# Fitting a minibinder to sigma-24

How do you cover a greasy patch that has charges all around it? Our site, on RNA polymerase subunit sigma-24 from Planctomycetia, offers methionine, leucine and phenylalanine side chains bordered by arginines and acids. A binder has to bury the former while leaving the latter with partners or water.

The target sequence: MLRIGFSAVCCSWSTNVSSRMTDTSLSLLARLQDAEDSVSWGRFADLYIPLLHRWLSRYEISEADREDIIQNVITAASQEIGAFGHNQRTGDFRSWLRRIMVYRVQNHWRASKRHRTANGSDVQEQLNQLEDEHSEQSQIWNAEHDRAVVGRLMEIVRPRFQEQTWQAFAQQMLEGRNPAQIAEDLGMTPGAVYMARNRILAALRAEAEGLVDTL

Our starting minibinder, 71 residues long: SEEKKKRVEKILAAFEAEFIEDVAKLIAAFEADDDDDDDDDDTEEAFEKALKELEEDYKLQVLIVMYGEDQ

Structure prediction before any mutation:
């Protein structure tokens, strides 16, 4: 049974003083070893359920079946995370999660084949490519995973800052503009532009605590 | 797309240079403190932790540059 209260966990996290995280700054992966840590499993679900939905939409799978597959993936991850952390040699959480997802999709496809014609689509071929960590499909999975992590972090952090502060950060990081030019355009001091970057990066770092291991 | 690729490469090069400088400063700071005791395990642990934090910040900056516009 999932113990994840997504909206309550998100509200509690965003309103709490996160200064306590330094004393308990275990990675997300380490915290997930405790199946009763509903906050950490909530963070995991917030990040990965949308990624799995987007990825699975590539296949000919009904929405109801996608929901079932995603639930099975989350359940399998909770049961298998101990073995992943114990081995450590993989170090690549993206590949580990990919393999769980592939296995669950293959199981679903096999069951569907028994009730339908043998000709599915290219699904099995695409799944075979995903098992190969050097394949183009596996590289796309890794990029989509990393994009999802960045997107979620920015979504969480952006509302904490005034638009001017966010623009100073974004123009430096994404457009590569010179801080003096940004300061002039936004009516800020150059020191304030530098501080905007540092403050937003620190907030992103705090929200990413433990997620870097998934990258 | 080619223009974006060149822009991303310039930004990443600047961040790499910052990272290299930050690592050098960290090394210098711990070498200055190392006069007291060569066998201080707490000092080595603090250095490794600080270095890991720099590396994690650098990784995050790279990912933001690569994927931040896709919001």
């Amino acid at each position: 049974m999932l113990r994840i209260g997504f909206s309550a966990v998100c509200c509690s996290w965003s309103t709490n003083v996160s200064s306590r995280m330094t004393d308990t700054s275990l990675s997300l992966l380490a915290r997930l070893q405790d199946a009763e840590d509903s906050v950490s499993w909530g963070r995991f679900a917030d990040l990965y359920i949308p990624l799995l939905h987007r990825w699975l939409s590539r296949y000919e799978i009904s929405e109801a079946d996608r929901e079932d597959i995603i639930q099975n993936v989350i359940t399998a991850a909770s049961q298998e995370i101990g073995a992943f952390g114990h081995n450590q040699r993989t170090g690549d959480f993206r590949s580990w999660l990919r393999r769980i997802m592939v296995y669950r999709v293959q199981n679903h496809w096999r069951a569907s084949k028994r009730h339908r014609t043998a000709n599915g689509s290219d699904v099995q071929e695409q799944l075979n490519q995903l098992e190969d960590e050097h394949s183009e499909q596996s590289q796309i999975w890794n990029a989509e995973h990393d994009r999802a992590v960045v997107g979620r972090l920015m979504e969480i952090v952006r509302p904490r800052f005034q638009e001017q502060t966010w623009q100073a950060f974004a123009q430096q990081m994404l457009e590569g503009r010179n801080p003096a030019q940004i300061a002039e355009d936004l009516g800020m001091t150059p020191g304030a532009v530098y501080m905007a970057r540092n403050r937003i990066l620190a907030a992103l770092r705090a929200e990413a605590e433990g997620l870097v291991d998934t990258l | 797309s080619e223009e974006k690729k060149k822009r991303v490469e310039k930004i990443l090069a600047a961040f790499e240079a910052e990272f290299i400088e930050d690592v050098a400063k960290l090394i210098a700071a711990f070498e200055a403190d190392d006069d007291d005791d060569d066998d201080d395990d707490d000092t080595e642990e603090a250095f490794e932790k600080a270095l890991k934090e720099l590396e994690e910040d650098y990784k995050l900056q790279v990912l933001i540059v690569m994927y931040g516009e896709d919001q």

Every structure and outcome here comes from a prediction model, with nothing measured at the bench.

At the start, the binder's second helix lays Leu60, Gln61 and Ile64 across the target's Phe169, Met173, Leu201 and Leu204. Around them, binder residues Glu18, Asp57 and Asp70 pair with target Arg197, Arg205 and Arg147, respectively. Each candidate makes its swaps in the current lead and is compared with it.

## The first helix and the Leu174 edge

We begin with Lys25 to Ala, which is predicted to be neutral. Neither side chain, here in the first helix, keeps hold of the target, so there is little to lose.

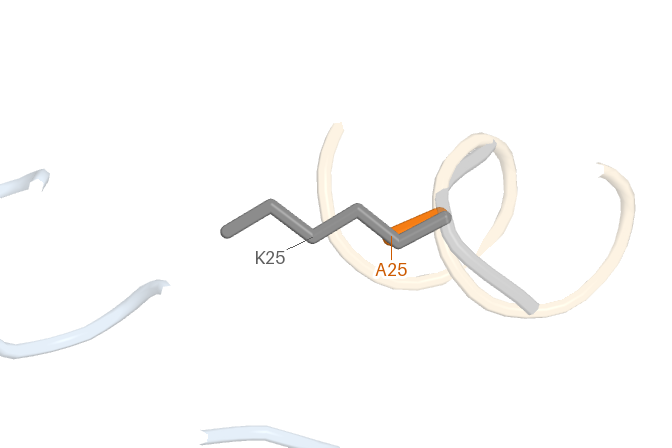
Lys25 to Ala, with no target residue near enough to draw; close-ups show old side chains in gray, new ones in orange and target residues in blue. Only one of the repeated predictions is pictured each time, with dashes for its possible hydrogen bonds; a bond that most other predictions lack is treated as absent in the text.

Next comes Gly68 to Asp, and predicted affinity rises. Near the end of the second helix, glycine only grazes target Val150, Met154 and Leu174. Aspartate rests against Leu174, and the binder adopts a different pose. Having a side chain may fill space or steady the helix, though the new pose makes the cause hard to assign. This becomes the current lead.

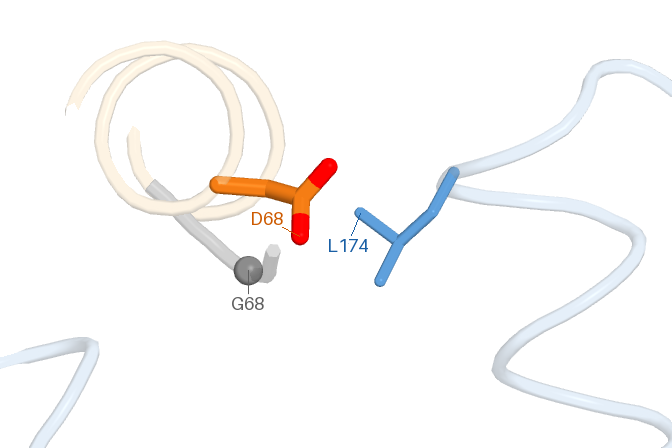
Gly68 to Asp, shown with target Leu174.

What about Asp68 to His? Predicted affinity is about the same. Histidine also leans on target Leu174, which suggests that the negative charge is dispensable. Binder Gln61 loses its hydrogen bond to target Arg197 at no evident cost. We keep aspartate.

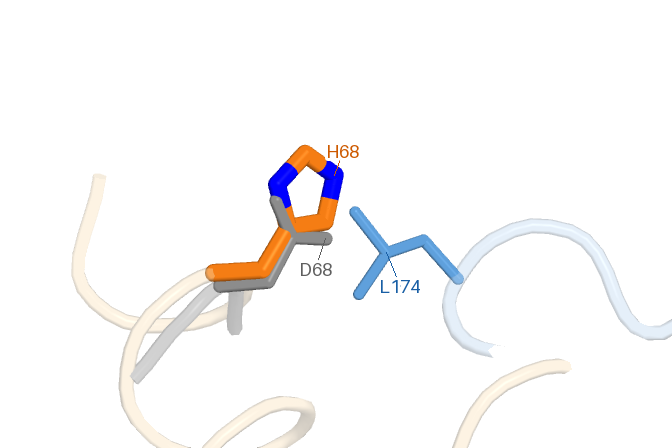
Asp68 to His beside target Leu174.

## Around Arg205

Glu56 to Gln is also predicted to be neutral. Both side chains lie against target Arg205 from the second helix, and the glutamate makes no salt bridge there, which may be why its charge can go.

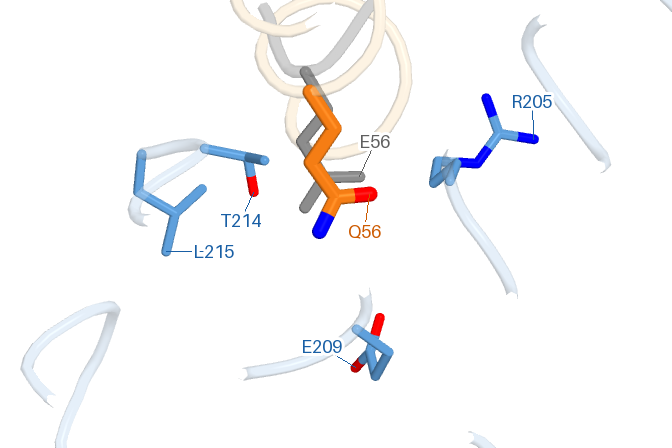
Glu56 to Gln, with target Arg205, Glu209, Thr214 and Leu215.

One turn earlier, Glu53 to Ile gives a large predicted loss. Glutamate lies along target Arg205 and forms a salt bridge with it. Isoleucine cannot pair with a charge, and touches target Val17 instead. As the pose shifts, binder Ile11 leaves target Glu175 and Gly176, and Gln61 loses its bond to Arg197. The damage probably reflects this wider rearrangement as well as the missing ion pair.

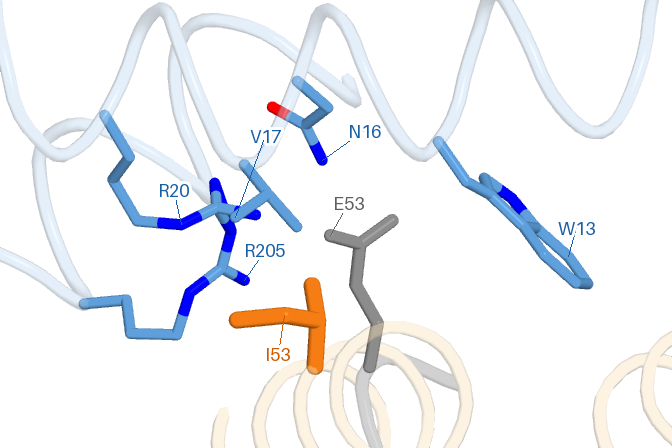
Glu53 to Ile, with target Trp13, Asn16, Val17, Arg20 and Arg205.

## The central patch and the helix behind it

Leu60 to Ile together with Ile64 to Arg is expected to reduce affinity sharply. In the current lead, Leu60 meets target Leu204 and Arg205, while Ile64 sits on Met154, Phe169 and Met173. The candidate cannot be placed reliably, so we have no new contacts to read. Burying arginine in that greasy patch is a plausible culprit, but isoleucine's branching near the backbone could also spoil the fit at 60.

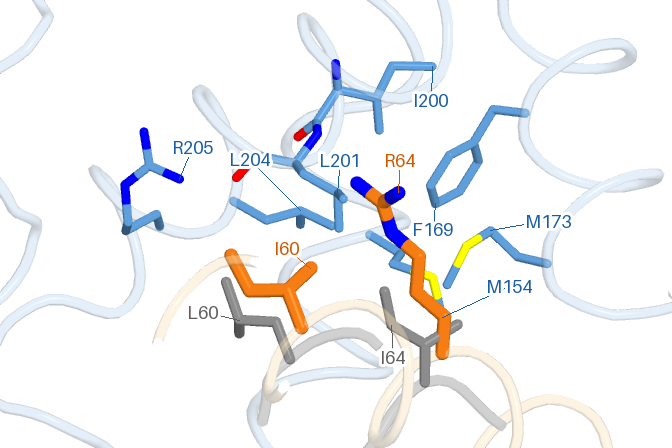
Leu60 to Ile and Ile64 to Arg, overlaid on the earlier pose with target Met154, Phe169, Met173, Leu204 and Arg205.

With Ala46 to Lys and Phe47 to Val, predicted affinity is much lower. Both positions lie early in the second helix and lack lasting target contacts before and after. The pose shifts and binder Gln61 loses its bond to target Arg197, but that also happens with His68, so the contacts leave this result unexplained.

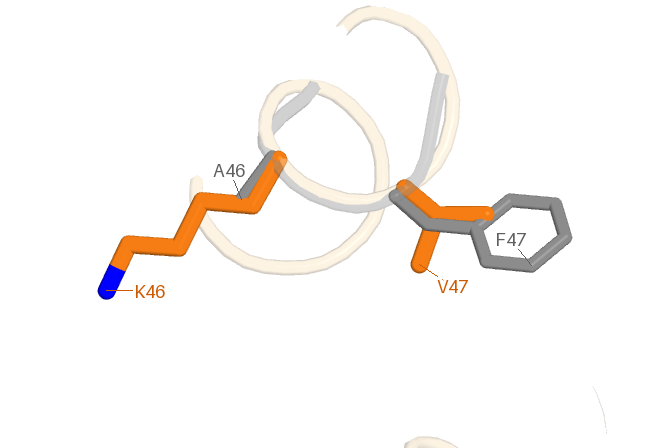
Ala46 to Lys and Phe47 to Val, with no target residue in range.

Now pair Phe47 to Val with Ile64 to Tyr, and predicted affinity holds steady. Val47 again makes no lasting contact. Tyrosine keeps isoleucine's partners, target Met154, Phe169 and Met173, and adds Leu174, so the patch seems to have room for a ring. Elsewhere, binder Lys59 gains a hydrogen bond to the backbone of target Thr214, while binder Tyr67 leaves target Met154. Suspicion for the previous loss falls on Lys46, unless tyrosine is masking a cost of valine.

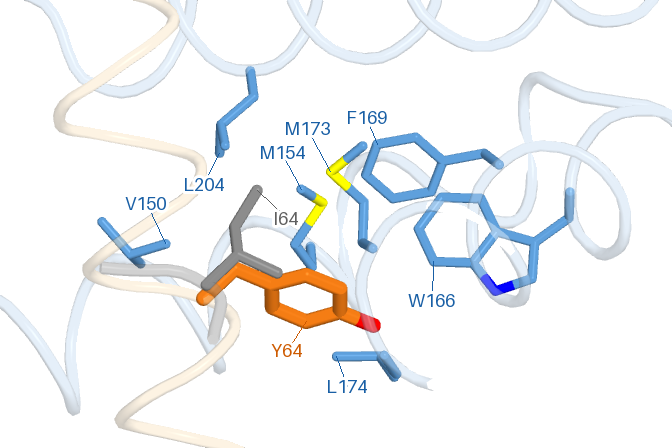
Ile64 to Tyr among target Met154, Phe169, Met173 and Leu174.

## The first helix's far end, and position 57

Phe30 to Tyr with Glu31 to Lys brings no predicted change to speak of. These first-helix positions hold no target residue in either version, which may explain why even a charge reversal passes.

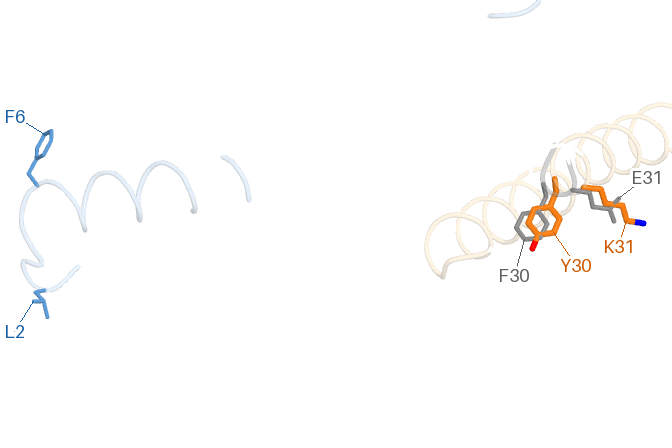
Phe30 to Tyr and Glu31 to Lys, with target Leu2 and Phe6.

Asp57 to Met is predicted to be neutral too. It gives up a salt bridge to target Arg205 for nonpolar contact with Leu201 and Ala202. Binder Leu60 and Ile64 gain hydrophobic contacts, while Glu53 stops packing against Arg205 and Gln61 loses its hydrogen bond. It looks like an even trade, and the current lead stands.

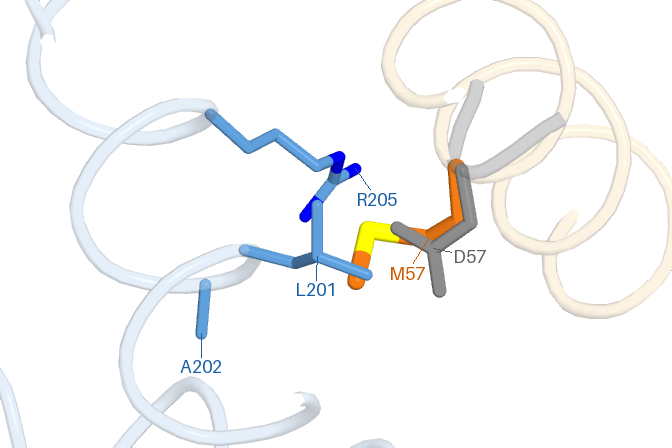
Asp57 to Met, with target Leu201, Ala202 and Arg205.

## Around the binder's connecting loop

For Ala46 to Pro with Lys49 to Arg, predicted affinity barely moves. Neither position engages the target before or after. Proline usually disrupts helices, but may be tolerable this near the start of one.

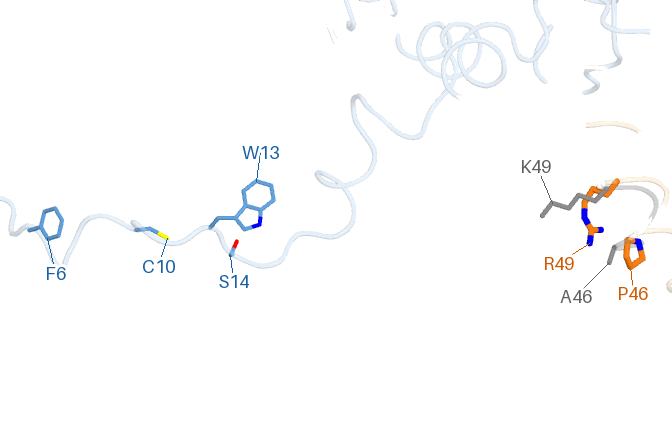
Ala46 to Pro and Lys49 to Arg, with target Phe6, Cys10, Trp13 and Ser14.

Ala32 to Gly, late in the first helix, likewise leaves predicted affinity level. Neither residue has a stable target partner. But notice that binder Glu53 loses its salt bridge to target Arg205, so that bridge alone is unlikely to explain the Ile53 result.

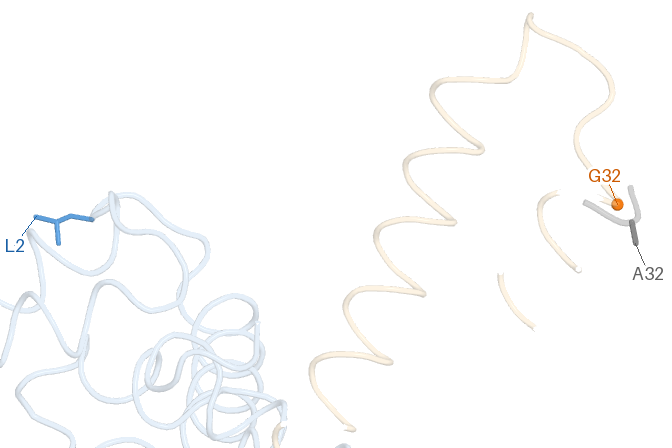
Ala32 to Gly, shown with target Leu2.

In the loop itself, Asp35 to Gln is predicted to be neutral. Acid and amide alike stay free of the target, so the charge apparently matters little.

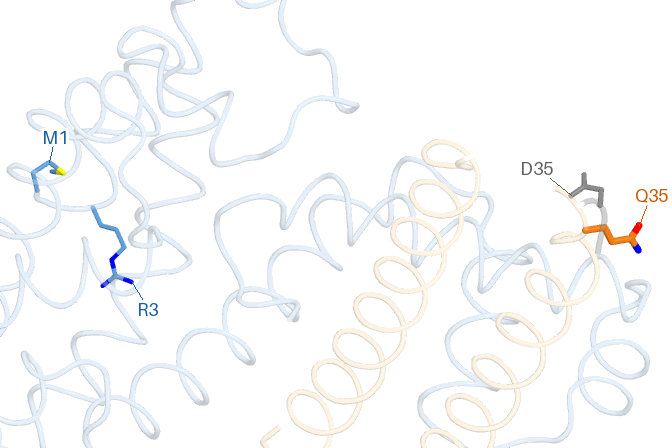
Asp35 to Gln, with target Met1 and Arg3.

Ala32 to Asp gives neither a predicted gain nor a loss. Like alanine and glycine, aspartate finds no lasting partner here.

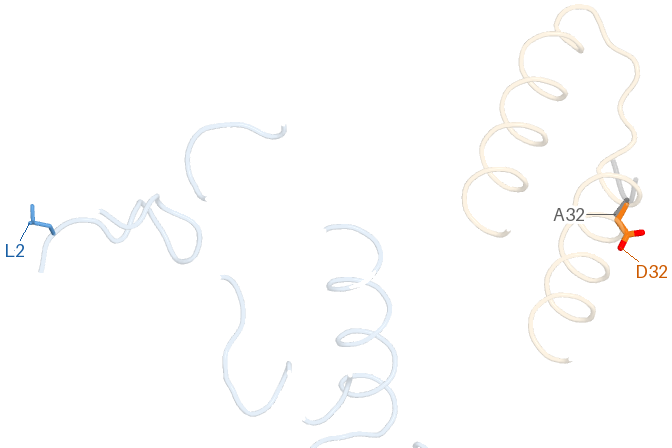
Ala32 to Asp, shown with target Leu2.

Combining Asp39 to Tyr with Ala46 to Leu leaves predicted affinity much as it is. Loop position 39 stays unengaged, while leucine reaches target Phe6 and Cys10, which alanine does not. Binder Leu26, Ala29 and Asp33 also meet this N-terminal stretch of the target. So added contact need not bring a predicted benefit, and we keep the current lead.

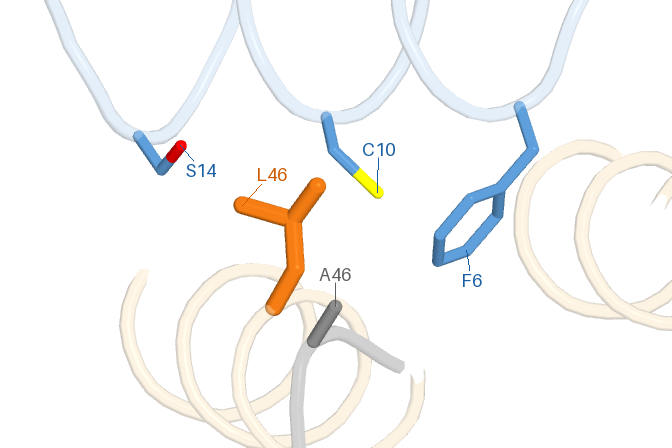
Ala46 to Leu, with target Phe6, Cys10 and Ser14.

## The rim of the site

Arg7 to Asn with Met66 to Trp is predicted to be neutral. In the first helix, the shorter asparagine loses arginine's contact with target Glu175. In the second, tryptophan lies against target Arg147 just as methionine does, suggesting that this edge accepts extra bulk.

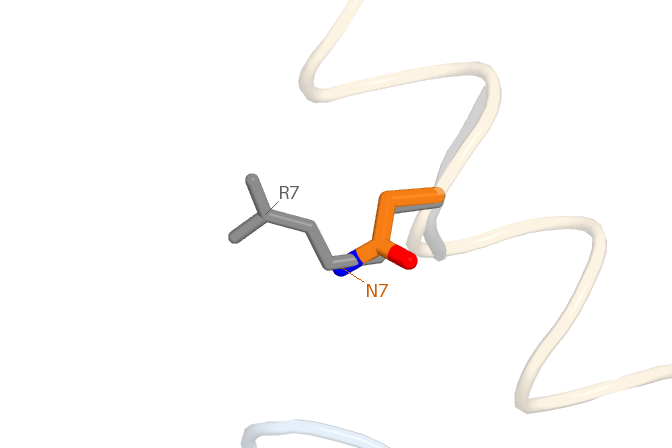
Arg7 to Asn, with no target residue close enough to appear.

Glu56 to Met together with Asp57 to Asn is expected to enhance affinity. Where glutamate touches only target Arg205, methionine also reaches Val212, Asp213 and Thr214 in the target's C-terminal tail. Asparagine replaces the salt bridge to Arg205 with a hydrogen bond. Binder Glu55 now touches Thr214, and binder Lys59 pairs with target Asp146, although it also approaches the like-charged Arg94. Gln61 loses its bond to Arg197.

A flexible, nonpolar side chain may help seat the tail while the amide keeps the arginine satisfied, but we cannot divide the credit between the swaps. Both go into the current lead.

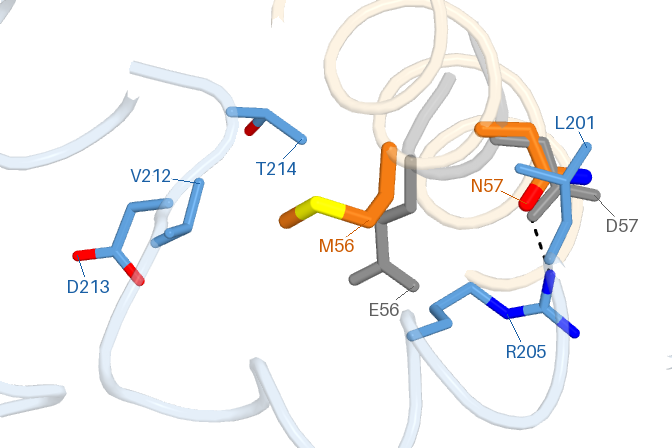
Glu56 to Met and Asp57 to Asn, with target Leu201, Arg205, Val212, Asp213 and Thr214.

With Lys52 to His and Tyr67 to His, predicted affinity is essentially unchanged. Either residue at 52 merely brushes target Thr214. At 67, the smaller ring keeps target Gly151 but gives up Met154, perhaps affordably because binder Ile64 already covers it in the current lead. Neither swap is kept.

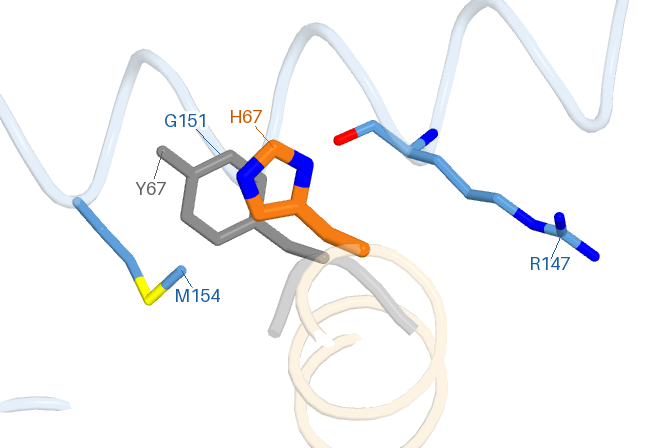
Tyr67 to His, with target Arg147, Gly151 and Met154.

## What this surface asks for

The best design carries Gly68 to Asp, Glu56 to Met and Asp57 to Asn. Its predicted affinity is much higher than the starting binder's, and its interface is modelled with confidence.

Its sequence: SEEKKKRVEKILAAFEAEFIEDVAKLIAAFEADDDDDDDDDDTEEAFEKALKELEMNYKLQVLIVMYDEDQ

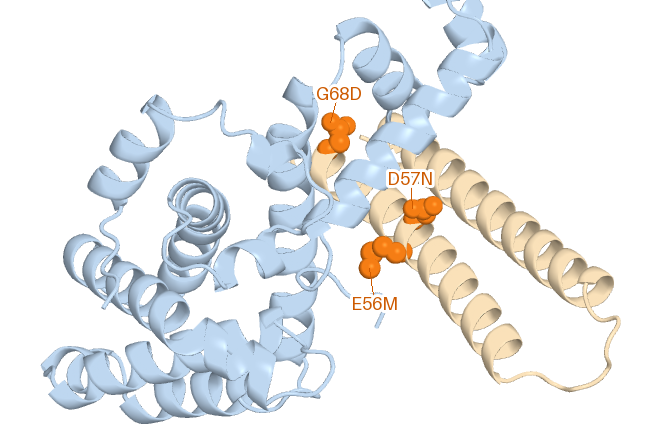
The final complex, with the target pale blue, the binder pale orange and side chains changed from the start as orange spheres.

The predictions favor a second helix with a nonpolar center: Leu60 against target Leu204, and Ile64, or possibly tyrosine, on Met154, Phe169 and Met173. Binder Phe15, Gln61 and Leu63 complete that cover, though none is varied here. At 68, they prefer a side chain that reaches target Leu174, with aspartate and histidine doing about equally well.

At the rim, they favor Glu53 beside target Arg205, and the pairing of Met56 against the tail with a hydrogen-bonding Asn57. Binder Glu18, Lys59 and Asp70 supply untested salt bridges to target Arg197, Asp146 and Arg147.

They argue against isoleucine at 53, Arg64 combined with Ile60, and Lys46 combined with Val47. And the swaps tried around the connecting loop offer no predicted gain, even when they add contact with the target's N-terminus.